Designing a minibinder against an Ada metal-binding domain protein

The target, an Ada DNA repair metal-binding domain-containing protein from Bacillales, posed a problem of mixed chemistry. Its site set aromatic and aliphatic side chains among charged residues and exposed backbone, so a binder had to cover nonpolar surface while finding partners for the polar groups it shielded from water.

Target sequence: MITRFYDLEKFYENWCKENVNGYVFNYAGGKTGNVLHIVGCRHLTVPSRIGTYTTRYPKFCSTDIKLLSDKADEVSNPYGWRRCKACFTK

Starting minibinder, 94 residues: QSIEELVEEVVESRSSKAIKKLAKRLREYANKITYKEMAKAAKVFKKLKKILEEVKKNASKKNKKDIDEIIDILKILSGEGGNISLASALMASQ

The two are predicted to dock like this:
């Protein structure tokens, strides 16, 4: 299941709290800014941005990384997307 | 204007204007509604979602995108969006 949050901040925040092992795809729609994160990524918890993460750009959320990656391929064509270095690099 | 009346307007007109108006009002409503109120209305939102899925089948490519936005909000409001606490509140309200 994939759930899209656009300007639905309270539902996005609650989803992340309830799905701590989940994934978040930020879709900016251009050549940059199409980035897949893990829930809790430091880029998604910047204090100055809390409460406004879904205001400008939608977040696609899922606990299934393959489904979310397929969605990322679909919506990010032709520019593409990437995995966040902060949360996917060990 | 209730969400149900706005959905009727979309069904009757199939116009981009009616669809965008519904999307705006539904988002505003979603940001104000409590989980308790959502649990009481969840069956109505699920019914409205099915109606918009039917409208989508025959919609233009542009309108399909806007209708998908509405369907995504209705999915959340009906407790089908992966918010476990909302699903629990829905079960408790029955």
């Amino acid at each position: 299941m994939i759930t899209r949050f656009y300007d639905l901040e309270k539902f996005y925040e609650n989803w992340c709290k309830e799905n701590v092992n989940g994934y978040v795809f930020n879709y900016a729609g251009g050549k940059t800014g199409n980035v897949l994160h893990i829930v809790g990524c430091r880029h998604l918890t910047v204090p100055s941005r809390i409460g406004t993460y879904t205001t400008r750009y939608p977040k696609f959320c899922s606990t299934d990384i393959k489904l979310l990656s397929d969605k990322a391929d679909e919506v990010s064509n032709p520019y593409g997307w990437r995995r966040c270095k902060a949360c996917f690099t060990k | 204007q209730s969400i149900e009346e706005l959905v009727e307007e979309v069904v009757e007109s199939r116009s981009s204007k009616a669809i965008k108006k519904l999307a705006k009002r539904l988002r505003e409503y979603a940001n104000k509604i409590t989980y308790k109120e959502m649990a009481k209305a969840a069956k109505v939102f699920k019914k409205l979602k099915k109606i918009l899925e039917e409208v989508k089948k025959n919609a233009s490519k542009k309108n399909k995108k806007d209708i998908d936005e509405i369907i995504d909000i209705l999915k959340i409001l009906s407790g089908e969006g992966g918010n476990i606490s909302l699903a629990s509140a829905l079960m408790a309200s029955q």

All structures and effects on binding described here were computed, and none was tested by experiment.

In the starting model, the binder's helix 2 lay along target Tyr6, Asp7 and Lys10, and helix 3 met target Phe11 and Asn14. Helix 4 covered the target's first five residues and reached Phe11, while the following loop hydrogen-bonded to target Thr3, Asn14, Glu18 and Asn19. Each candidate was made from, and compared with, the best design so far, called the baseline.

1. With Arg27 to Met and Ala30 to Tyr in place, the binder was predicted to underperform the baseline by a wide margin. In helix 2, Arg27 had hydrogen-bonded to the backbone of target Tyr6 and rested against Tyr6 and Asp7, while the Ala30 backbone bonded to target Lys10. The candidate gave no reliable bound structure. Methionine lacks arginine's donors and tyrosine adds bulk, so either could have been responsible. Neither was kept.

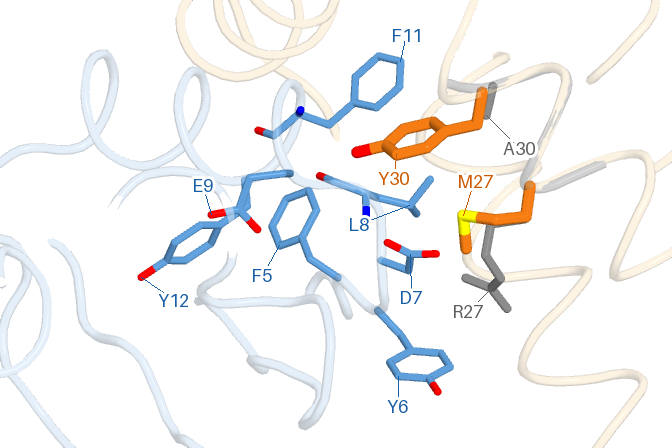
Arg27 to Met and Ala30 to Tyr, overlaid on the baseline pose near target Tyr6, Asp7 and Leu8, with old side chains gray, new ones orange and target residues blue. Dashes in these pictures mark polar contacts in a single prediction; the text follows the consensus of the predictions, so the two can differ.

2. Predicted affinity for the Ala30 to Gly variant stayed about the same. The backbone hydrogen bond to target Lys10 survived, as it needed no side chain. Binder Arg27 and Ile73 gained contact with target Leu8, and binder Glu69 packed against target Arg4, while the bond from binder Gly82 to target Asn19 disappeared. The methyl group seemed dispensable, but the baseline stood.

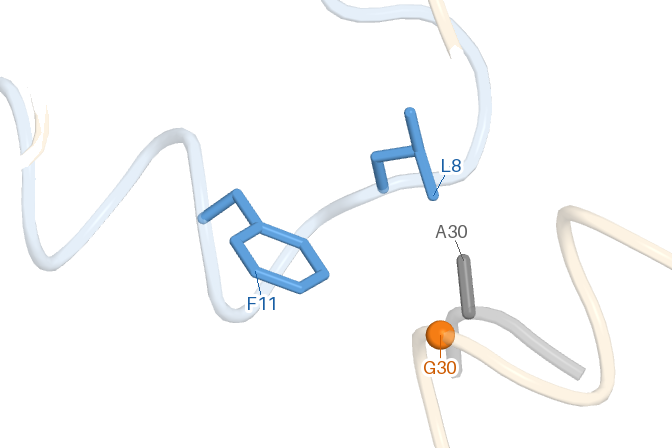
Ala30 to Gly, beside target Leu8 and Phe11.

3. Asn31 to Asp, when placed in the baseline, shifted predicted binding unfavorably. This helix 2 amide had hydrogen-bonded to the backbone of target Asp7. Aspartate instead made a backbone bond to target Lys10, and binder Arg27 lost its packing against Asp7. A carboxylate cannot donate a hydrogen bond as an amide can, which probably mattered here. Asn31 was retained.

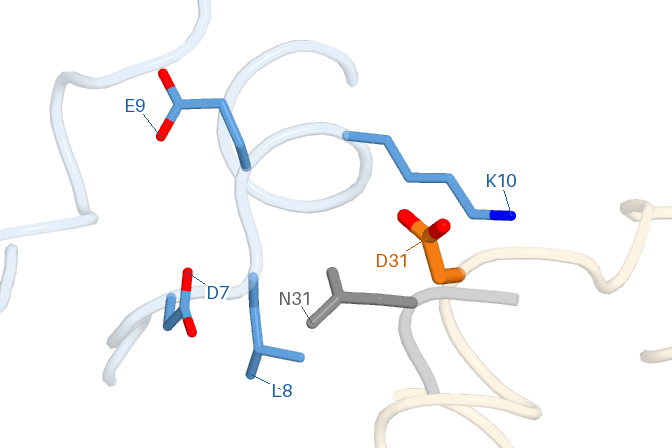
Asn31 to Asp, with target Asp7 through Lys10.

4. Ala30 to Val appeared highly detrimental to modeled binding. Where alanine had bonded through its backbone to target Lys10, valine left no dependable docking arrangement. Since glycine had been tolerated, the likely cause was too little room for a branched side chain. The mutation was dropped.

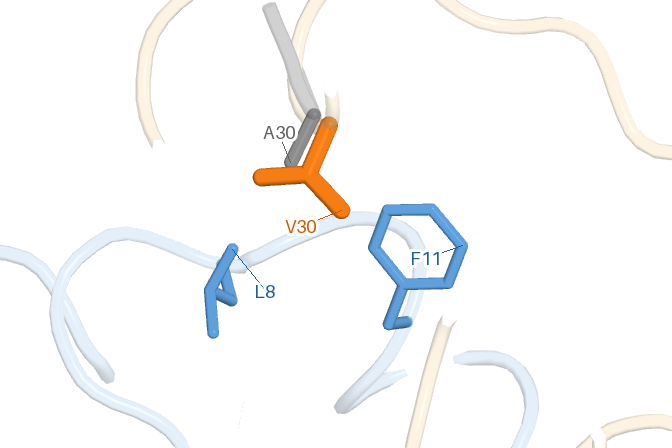
Ala30 to Val, beside target Leu8 and Phe11.

5. Computed affinity following Arg27 to Ile decreased sharply from the baseline. The binder could no longer be placed with confidence. Isoleucine has neither the reach that had let arginine lie along target Tyr6 and Asp7 nor a side-chain donor for the Tyr6 backbone, suggesting that nonpolar bulk alone was insufficient. Arg27 stayed.

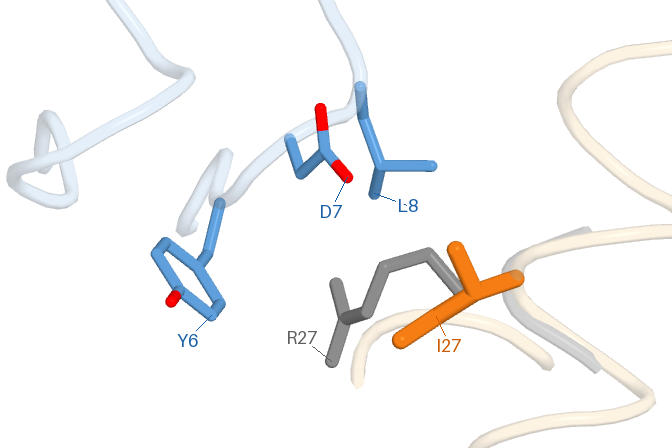
Arg27 to Ile, overlaid on the baseline pose near target Tyr6, Asp7 and Leu8.

6. With Ala30 to Trp and Met38 to Leu, the binder was predicted to fall far short of the baseline. Ala30 had bonded to target Lys10, and Met38 in helix 3 had leaned on target Phe11, but no trustworthy complex remained. Crowding at position 30 would fit the valine result, although leucine's share could not be separated. Both were discarded.

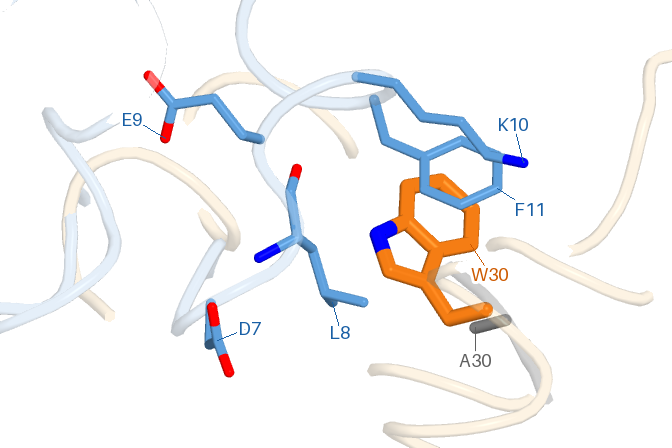
Ala30 to Trp, overlaid on the baseline pose near target Asp7 through Phe11.

7. Predicted affinity for the variant carrying Lys32 to Trp and Glu80 to Leu went down steeply. Lys32 in helix 2 had only grazed target Lys10, as loop residue Glu80 had target Met1. The candidate's binding mode was uncertain, and such marginal contacts did not explain so large a loss. The baseline was unchanged.

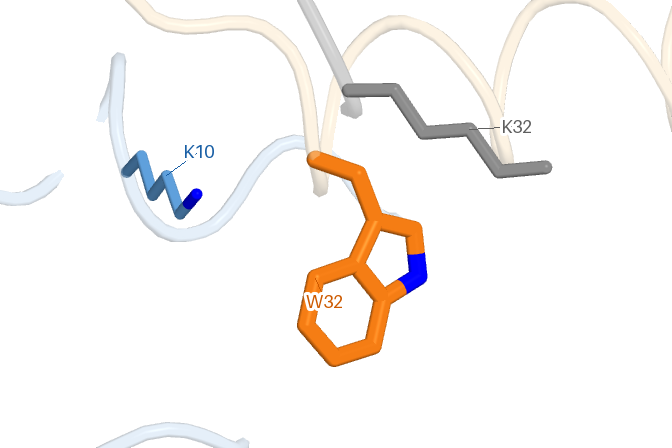
Lys32 to Trp, beside target Lys10.

8. Glu80 to Trp shifted modeled binding unfavorably. Glutamate had brushed target Met1, whereas tryptophan found no lasting partner. Target Asn14 lost its packing with binder Tyr35 and its hydrogen bond with binder Asn83, and target Asn19 lost its bond to binder Gly82. The large ring may have disturbed the loop while offering nothing in return, and it was not adopted.

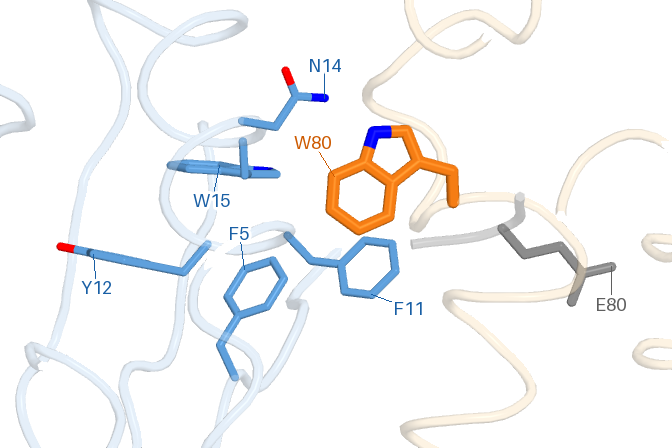
Glu80 to Trp, with the old binder overlaid on the new pose near target Phe5, Phe11, Asn14 and Trp15.

9. Gly81 to Trp appeared detrimental to predicted binding. This loop position traded a backbone hydrogen bond to target Thr3 for packing against target Phe5 and Phe11. Binder Asn83 switched from target Asn14 to Thr63, and binder Gly82 released target Asn19. The aromatic contact apparently did not repay the rearrangement of a loop that may have relied on glycine's flexibility. Gly81 remained.

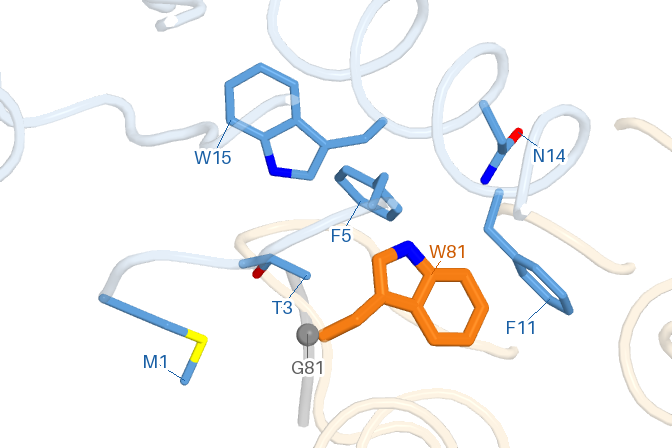
Gly81 to Trp, among target Thr3, Phe5, Phe11 and Asn14.

10. Expected affinity following Tyr35 to Phe and Gly81 to Glu decreased. In helix 3, phenylalanine still lay against target Phe11 and Asn14 but, lacking the hydroxyl, lost the hydrogen bond to Asn14. Glu81 touched target Met1 instead of bonding to Thr3, and binder Gly82 and Ile84 lost a bond to target Asn19 and packing against Glu18, respectively. Either mutation could have been costly, and neither was carried forward.

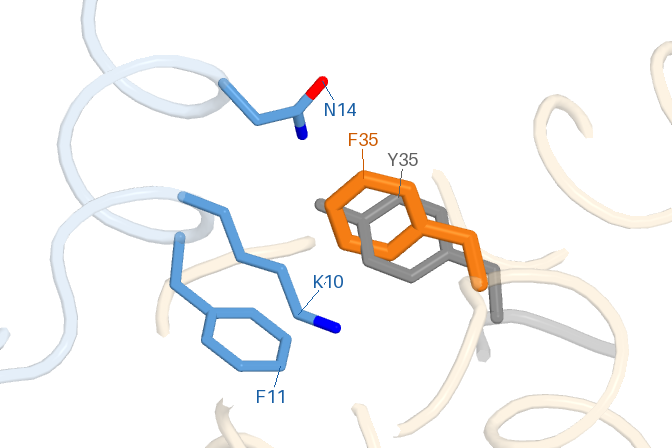
Tyr35 to Phe, with target Lys10, Phe11 and Asn14.

11. With Asn83 to Trp in place, the binder was predicted to underperform the baseline. The indole reached target Phe11 at the expense of the hydrogen bond to Asn14. The binder's loop also lost its backbone bonds to target Thr3 and Asn19 and its packing against Glu18. Tryptophan was probably too large to fit without displacing its neighbors, and it was set aside.

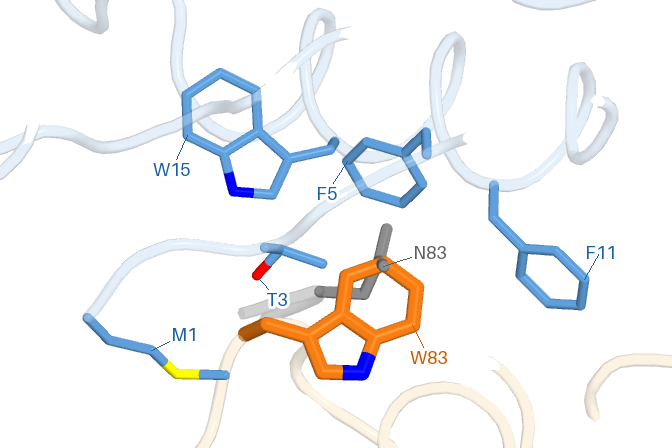
Asn83 to Trp, with the old binder overlaid on the new pose near target Thr3, Phe5, Phe11 and Trp15.

12. Predicted affinity for the variant with Ile76 to Val and Glu80 to Ser went down. In helix 4, valine kept contact with target Phe5 and Phe11 but not Thr3, and serine made no stable contact. Binder Tyr35 and Ser88 gained hydrogen bonds to the target's Lys10 backbone and Glu18, respectively, but the loop lost its bonds from Gly82 to target Asn19 and from Asn83 to target Asn14, along with packing against Glu18. The mutations' effects could not be told apart, and the baseline stood.

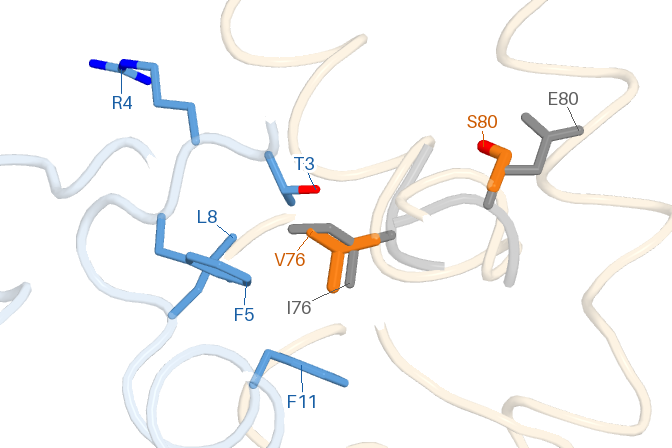
Ile76 to Val and Glu80 to Ser, with target Thr3, Phe5, Leu8 and Phe11.

13. Lys75 to Phe and Asn83 to Ala, when placed in the baseline, shifted predicted binding favorably. Lys75 in helix 4 had touched target Met1 and bonded to the Ile2 backbone, whereas phenylalanine lay against Met1 and Thr3. Ala83 nestled against target Phe5 and Phe11 and now bonded to Asn14 through its backbone. Added nonpolar contact plausibly outweighed the loss of packing against target Asn14 and Glu18 and of the bond to Asn19, though neither mutation could be credited alone. This candidate became the baseline.

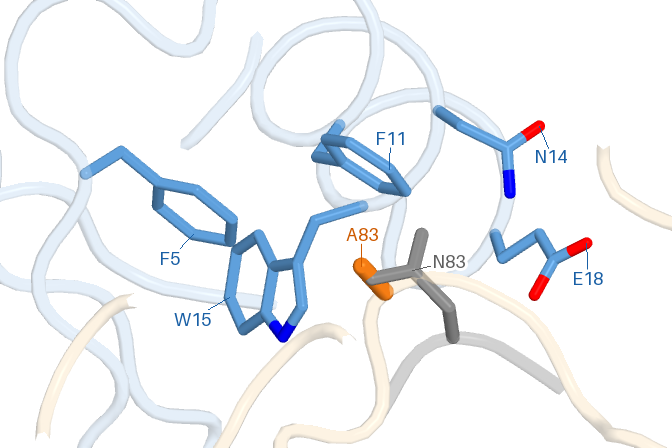
Asn83 to Ala, among target Phe5, Phe11, Asn14, Trp15 and Glu18.

14. Lys50 to Glu appeared inconsequential for modeled binding. Neither residue at this helix 3 position steadily engaged the target, which probably explained why reversing the charge did so little. Lys50 was kept.

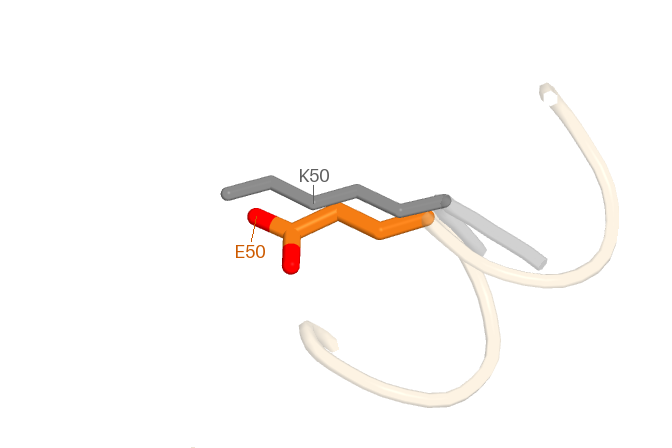
Lys50 to Glu, with no target residue near enough to be drawn.

15. Computed affinity following Phe75 to Asp decreased relative to the baseline. The ring's packing against target Met1 and Thr3 vanished, and nothing replaced it. A short, charged side chain seemed poorly suited to covering methionine and the threonine methyl group. Phe75 stayed.

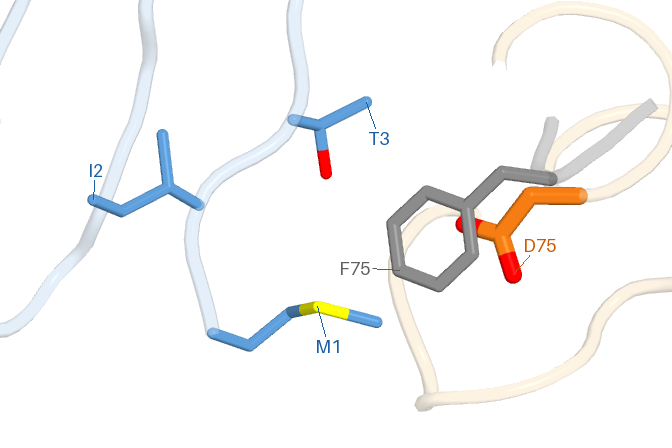
Phe75 to Asp, beside target Met1, Ile2 and Thr3.

16. With Ile76 to Met in place, the binder was predicted to bind far more weakly than the baseline. Isoleucine had fitted against target Thr3, Phe5 and Phe11, while methionine yielded no convincing complex. Both are nonpolar, so the longer, unbranched shape was the likely difficulty. The mutation was rejected.

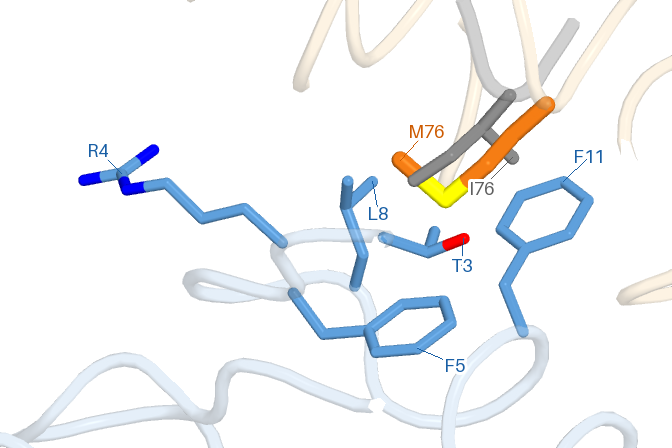
Ile76 to Met, with target Thr3, Phe5, Leu8 and Phe11.

17. Predicted affinity for the Ile76 to Val variant went up greatly. Valine held on to target Phe5 and Phe11 and exchanged Thr3 for the more hydrophobic Leu8. Branched like isoleucine but one carbon smaller, it may have seated more snugly. The same mutation had been part of a poorer design in candidate 12, so either Ser80 had masked its benefit or the benefit depended on Phe75, Ala83 or both. Val76 joined the baseline.

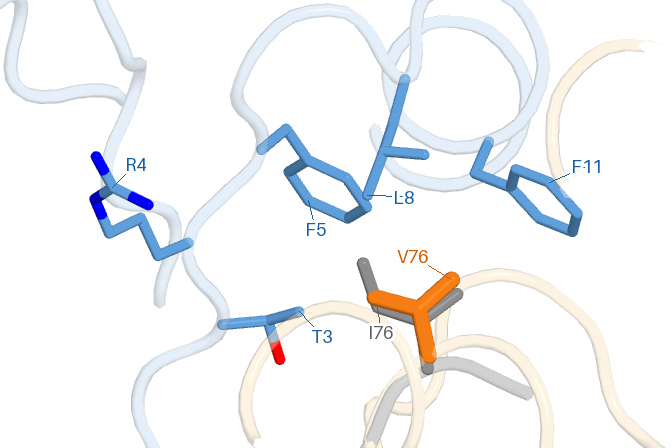
Ile76 to Val, with target Thr3, Phe5, Leu8 and Phe11.

18. Ala18 to Val and Gly79 to Pro shifted predicted binding very unfavorably. Neither position, in helix 2 and the loop after helix 4 respectively, had a persistent target contact before or after, so contacts did not explain the result. Valine might have strained the helix, or proline restricted the loop. Neither was kept.

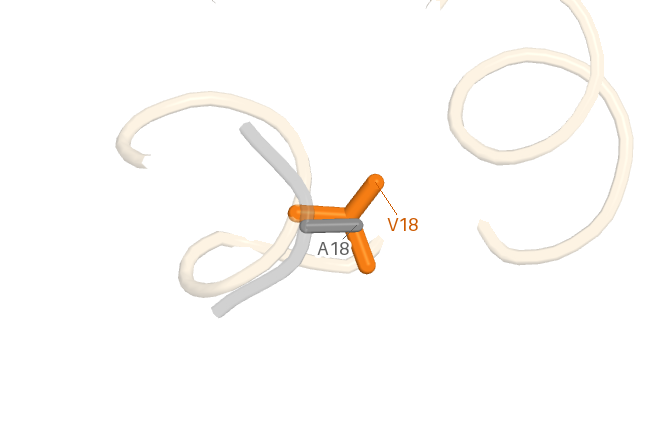
Ala18 to Val, with no target residue near enough to be drawn.

The best design was candidate 17, carrying Lys75 to Phe, Ile76 to Val and Asn83 to Ala. Its interface was modeled with confidence, and it was predicted to bind far better than the starting design.

Final sequence: QSIEELVEEVVESRSSKAIKKLAKRLREYANKITYKEMAKAAKVFKKLKKILEEVKKNASKKNKKDIDEIIDILFVLSGEGGAISLASALMASQ

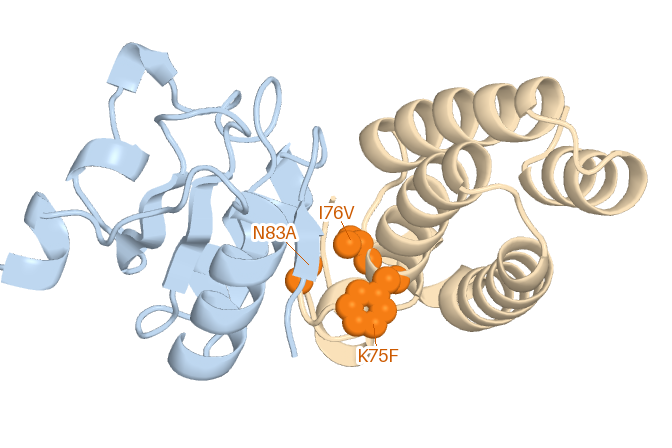
The whole final complex, with the target pale blue, the binder pale orange and side chains that differ from the start as orange spheres.

The predictions favored compact nonpolar side chains against the target's Phe5, Leu8 and Phe11. Binder Val76 and Ala83 covered this patch, supported by Tyr35, Met38, Ile73 and Leu77, while Phe75 lay over target Met1 and Thr3. Around it, they favored hydrogen-bond donors at binder Arg27 and Asn31, facing the backbone of target Tyr6 and Asp7, along with a small residue at position 30 and glycine at 81. Binder Glu69 and Asp72 formed salt bridges with target Arg4, though neither was varied. The predictions argued against anything larger than alanine at 30, aspartate at 31 or 75, methionine at 76, and tryptophan at 80, 81 or 83. On this surface, a close fit appeared to count for more than added hydrophobic bulk.